# Mutating a nanobody against ribosomal protein uL13

The target was large ribosomal subunit protein uL13 from a Patescibacteria bacterium.

Target sequence: MTTSETREYIIDATGQSLGRLATEIAMVLRGKNEPSFTPNVAPKVHVVVNNASQVALSDAQLEREYKRYSGYPGGLTHESREHLIDRKGYRDVFEKAVYGMLPNNKLRAVMMKNLTIND

Starting nanobody, numbered sequentially: QVQLQESGGGLVQAGGSLRLSCAASEHDDRIEVTGWFRQAPGKEREFVAAIQVRTGSPYYADSVKGRFTISRDNAKRTQYLQMSSLKPEDTAVYYCAAAFIILIMTHPEDYYYWGQGTQVTVSS

All structures and binding outcomes here were predicted, not measured.

## Trial 1: Q52S and D110Y

After Q52S and D110Y, affinity was predicted to decrease. In the binder, Q52 of CDR2 had rested against target I11, while D110 of CDR3 had formed a salt bridge with target R7 and touched target Y9. The variant could not be placed reliably, and either mutation could have been responsible.

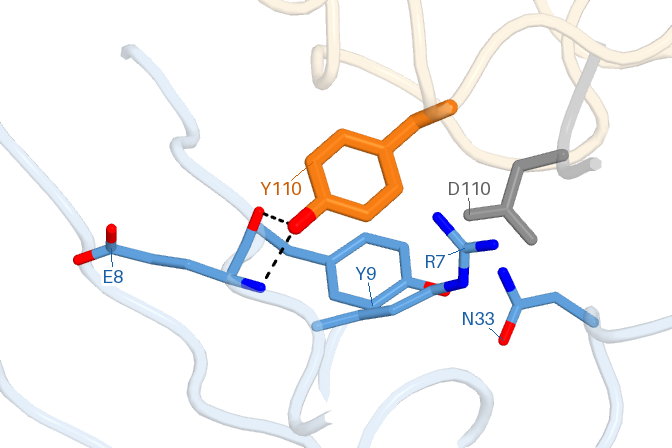
D110Y near target R7, E8, Y9 and N33, with the old side chain gray, the new one orange and target residues blue. These views use one predicted model apiece and draw its polar contacts as dashes; the text counts only contacts that most of the models share.

## Trial 2: L103I

With L103I, modelled binding weakened. In CDR3, L103 had reached target Y9 and V47, on strands, and target E24, on a helix. No dependable pose emerged for the variant. Isoleucine is also hydrophobic but branches nearer the backbone, so shape probably mattered here.

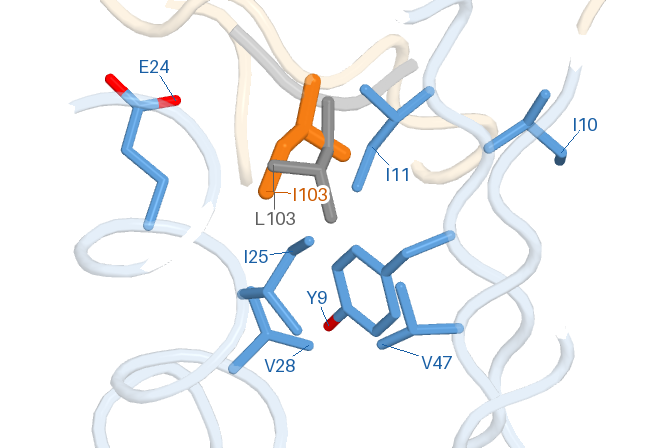
L103I among target Y9, I11, E24, I25, V28 and V47.

## Trial 3: H107N

The H107N variant was predicted to bind less tightly than the working design. The CDR3 histidine had lain against target R7. A small amide may have been a poor substitute for its ring, although the variant's placement was too uncertain to show this.

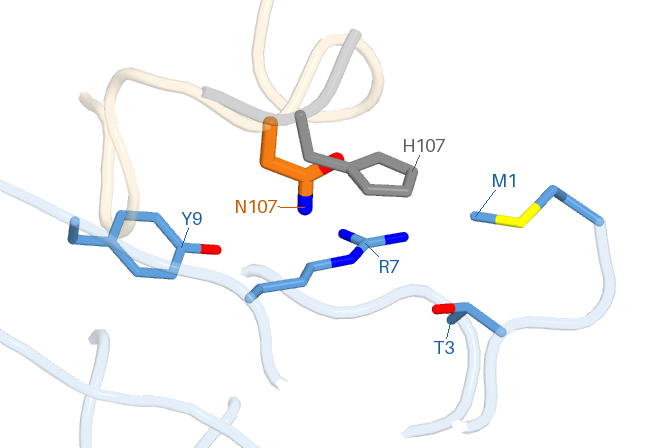
H107N laid onto the earlier pose, with target M1, T3, R7 and Y9.

## Trial 4: I101L and L103T

With I101L and L103T in place, the nanobody was expected to bind worse, and its pose was uncertain. Both original CDR3 residues had touched target Y9. Threonine is small, polar and branched like isoleucine, so it plausibly fitted position 103 poorly, but its effect was not isolated.

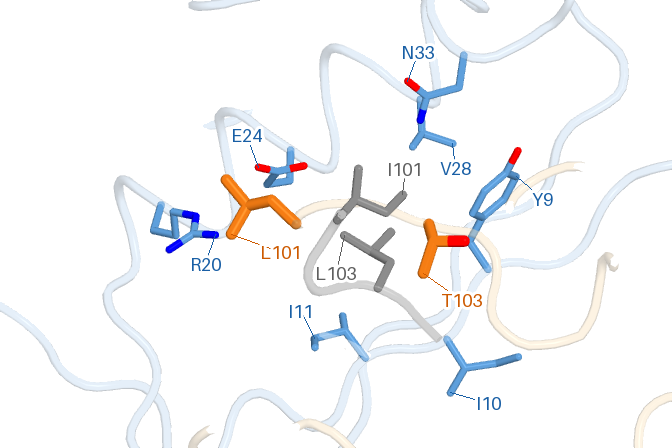
L103T and I101L laid onto the earlier pose, near target Y9, I11, E24 and V28.

## Trial 5: I104R

Following I104R, computed affinity fell. The backbone of binder I104 had hydrogen-bonded to that of target I10, tying CDR3 to a strand. Arginine could in principle make the same bond, so this contact did not explain why the variant lacked a reliable pose.

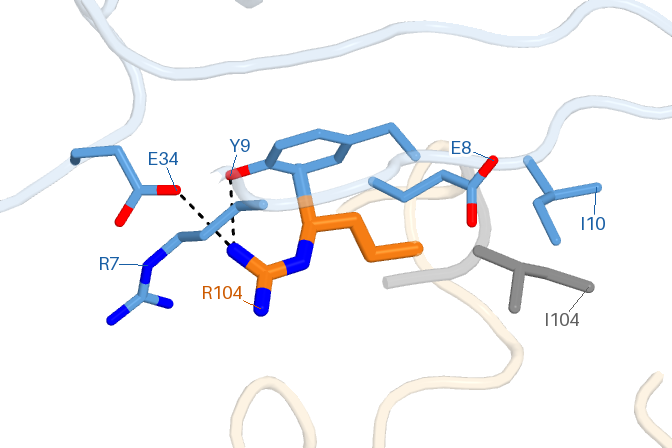
I104R beside target R7, E8, Y9, I10 and E34.

## Trial 6: E109A

With E109A, predicted binding improved. In CDR3, E109 had lain against target R7 and formed a salt bridge with it, whereas alanine only grazed it. Binder D110, already paired with that arginine, now packed against it too. One acidic partner may have been enough, and removing the other may have let it settle closer. E109A entered the working design.

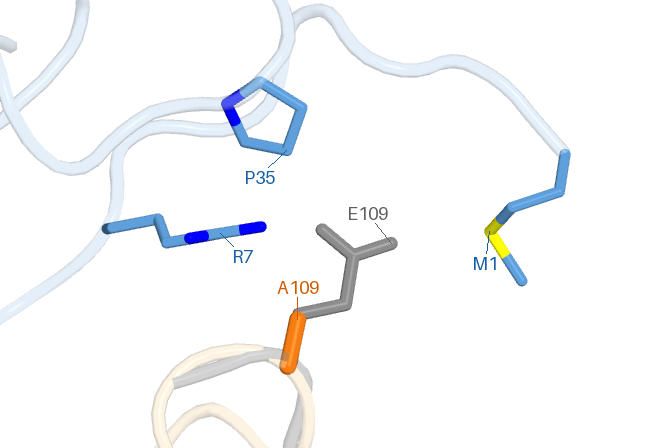
E109A with target M1, R7 and P35.

## Trial 7: V53W and I101L

The variant carrying V53W and I101L was predicted to bind more tightly than the working design. Binder I101 had touched target Y9, while leucine instead met target E24 and M27. Binder I102 and L103 also gained backbone hydrogen bonds to target E24, suggesting that CDR3 sat better against the helix. Position 53, in CDR2, made no consistent target contact before or after, although an indirect contribution remained possible. Both mutations were kept.

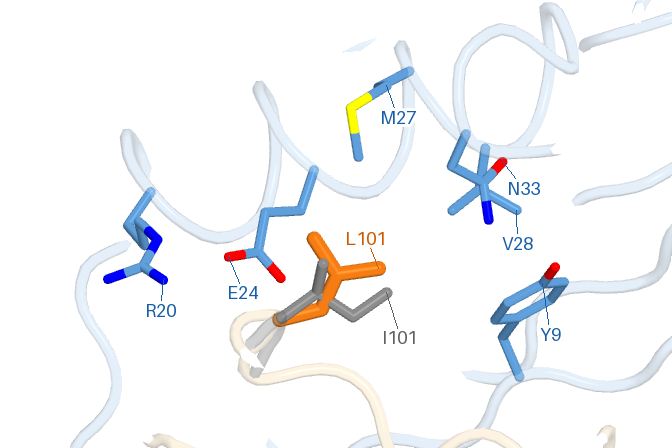
I101L near target Y9, E24, M27 and V28.

## Trial 8: L101M and M105P

With L101M and M105P in place, the nanobody was expected to bind better. Flexible M101 kept the contact with target E24 and exchanged target M27 for Y9, while binder I102 lost touch with target L21. P105 lay against target Y9, as its predecessor had. Proline restricts the backbone and may have steadied CDR3, but this trial could not divide the credit. Both mutations were carried forward.

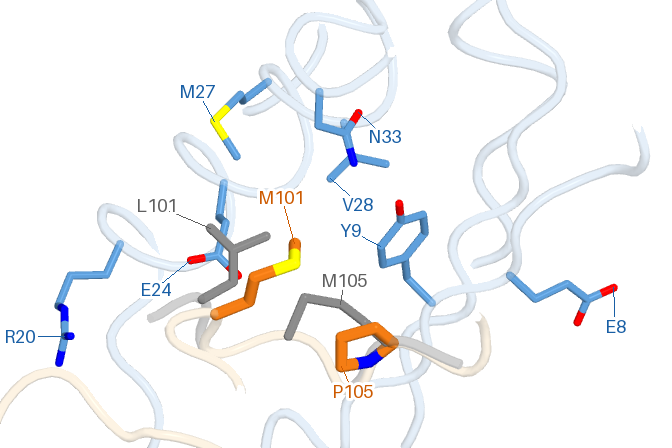
L101M and M105P near target E8, Y9, E24 and M27.

## Trial 9: Y59F

After Y59F, affinity was predicted to stay about the same. At this CDR2 position, both rings rested on target I10, so the tyrosine hydroxyl appeared dispensable. The working design kept Y59.

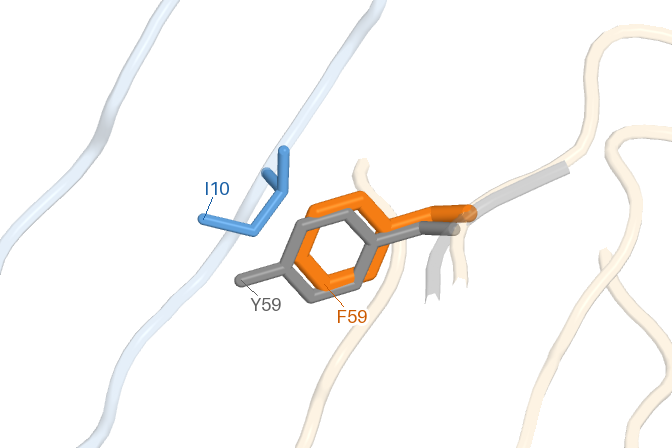
Y59F beside target I10.

## Trial 10: Y59W and T106S

With Y59W and T106S, modelled binding weakened sharply, leaving no trustworthy pose. Binder Y59 had contacted target I10, and T106 in CDR3 had hydrogen-bonded to the backbone of target E8 through both backbone and side chain. Tryptophan may have been too bulky, or serine, lacking threonine's methyl group, may have held the bonding geometry less well.

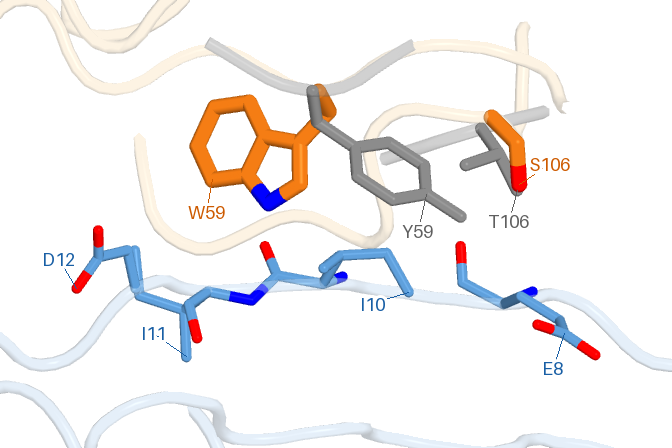
Y59W and T106S laid onto the earlier pose, with target E8, I10, I11 and D12.

## Trial 11: D110Y

The D110Y variant was predicted to bind far less tightly than the working design. Binder D110 had formed a salt bridge with target R7, hydrogen-bonded to target Y9 and N33, and packed against that tyrosine. The variant could not be positioned with confidence. A large neutral ring probably could not replace a compact carboxylate in this polar network.

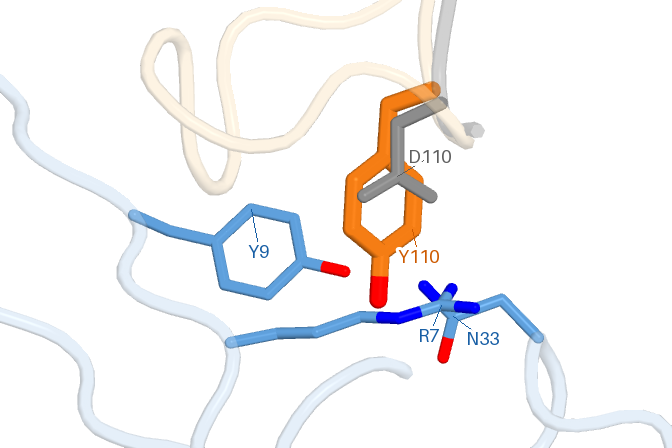
D110Y laid onto the earlier pose, with target R7, Y9 and N33.

## Trial 12: I104L and D110Y

With I104L and D110Y in place, the nanobody was expected to bind much worse, and no reliable pose emerged. The mutations altered both the residue bonded to the backbone of target I10 and the acidic partner of target R7. D110Y alone had caused a large predicted loss, so little could be learned about I104L.

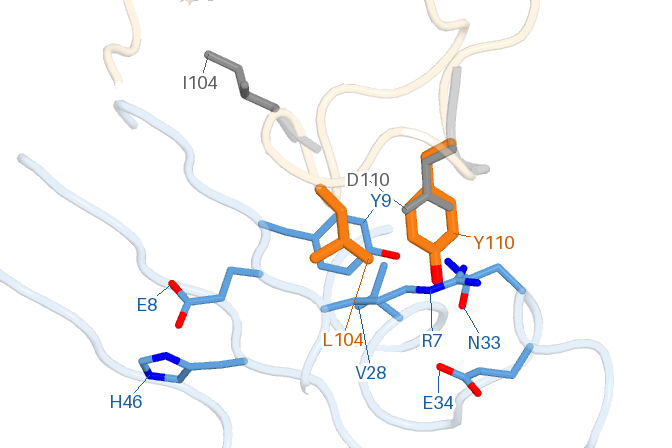
D110Y and I104L laid onto the earlier pose, near target R7, E8, Y9 and N33.

## Trial 13: S57V and I104L

Following S57V and I104L, computed affinity dropped steeply. In CDR2, S57 had touched and hydrogen-bonded to target D12, while binder I104 had paired with the backbone of target I10. The nanobody shifted, and neither new residue held a lasting contact. Valine's lack of a hydroxyl or leucine's different branching could have loosened the hold on this strand.

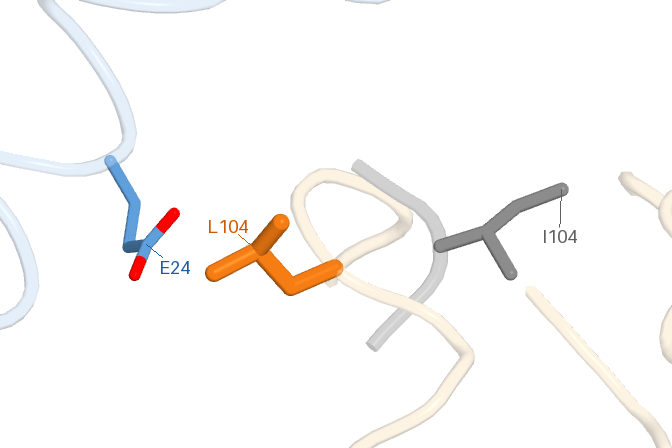
I104L and target E24, with the old binder laid onto the new pose.

## Trial 14: Y59I

With Y59I, predicted binding held roughly steady. Isoleucine preserved the contact with target I10, suggesting that hydrophobic surface sufficed without an aromatic ring. The working design was unchanged.

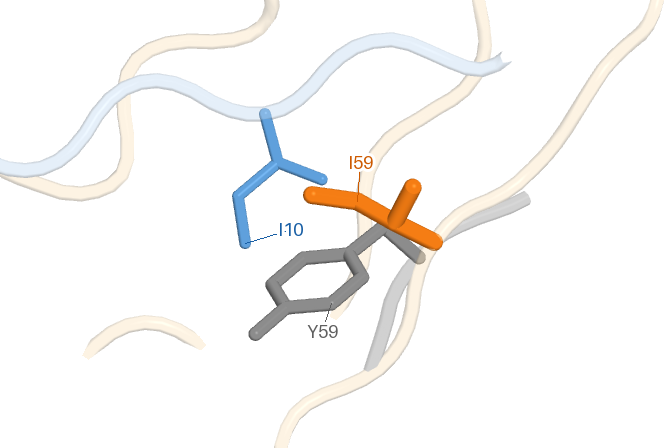
Y59I beside target I10.

## Trial 15: Y59F and M101L

The variant carrying Y59F and M101L was predicted to bind about as tightly as the working design. F59 still met target I10, and L101, like methionine, met target Y9 and E24. Since Y59F alone had been neutral, leucine and methionine seemed interchangeable here, pointing tentatively to M105P as the source of the gain in trial 8. Neither Y59F nor M101L was kept.

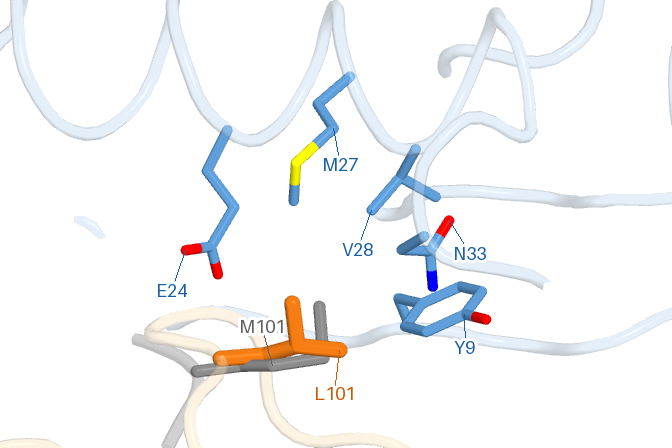
M101L near target Y9, E24, M27, V28 and N33.

## Trial 16: Y59S and L103F

With Y59S and L103F in place, the nanobody was expected to bind worse. Serine only brushed target I10. F103 retained leucine's contacts with target Y9, I11, E24, I25, V28 and V47, but binder residues 102 and 103 lost their backbone hydrogen bonds to target E24. Binder M101 also left that glutamate, and binder S57 lost its bond to target D12.

In exchange, binder Q52 bonded to the backbone of target D12, and binder I102 and I104 touched target I11 and I10, respectively. The larger ring may have displaced CDR3, though the smaller residue at 59 could also have explained the decline.

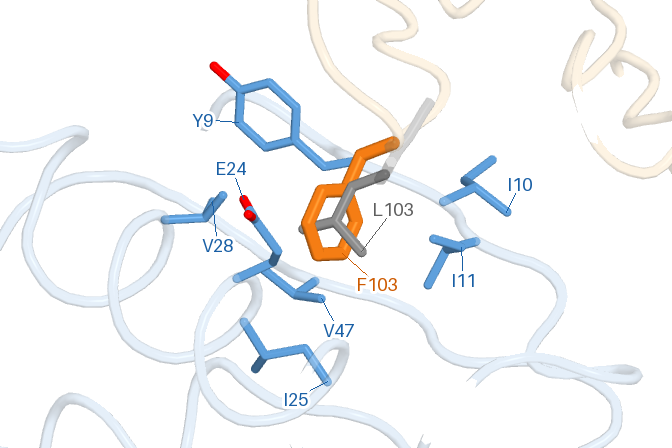
L103F among target Y9, I11, E24, I25, V28 and V47.

## The resulting design

The best design came from trial 8 and carried V53W, I101M, M105P and E109A relative to the start. It was predicted to bind far better than the starting nanobody, with a confidently modelled interface.

Final sequence: QVQLQESGGGLVQAGGSLRLSCAASEHDDRIEVTGWFRQAPGKEREFVAAIQWRTGSPYYADSVKGRFTISRDNAKRTQYLQMSSLKPEDTAVYYCAAAFMILIPTHPADYYYWGQGTQVTVSS

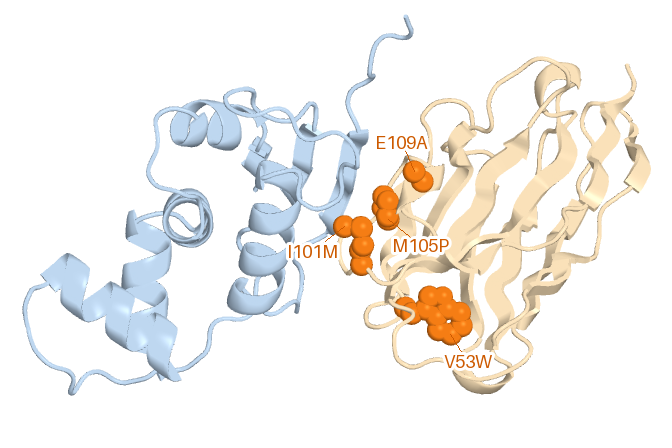
The final complex, with the target pale blue, the binder pale orange and side chains that differ from the start as orange spheres.

## What this target wanted from a binder

The predictions favored a CDR3 that bridged the target's strand and helix. Binder I104 and T106 paired with the strand backbone, while the backbones of binder I102 and L103 bonded to target E24. Leucine was the best residue tried at 103, methionine or leucine suited 101, and proline appeared useful at 105.

Around target R7, the models favored aspartate at binder position 110, histidine at 107 and alanine over glutamate at 109. In CDR2, S57 offered a hydroxyl to target D12, and position 59 accepted tyrosine, phenylalanine or isoleucine. Binder E32, in CDR1, formed a salt bridge with target R20 but was never varied.

The clearest mutations to avoid were L103I, I104R, H107N and especially D110Y, each of which weakened predicted binding on its own. Q52S, S57V, Y59W, Y59S, L103T, L103F, I104L and T106S fared poorly only as members of pairs, so their individual effects remained uncertain.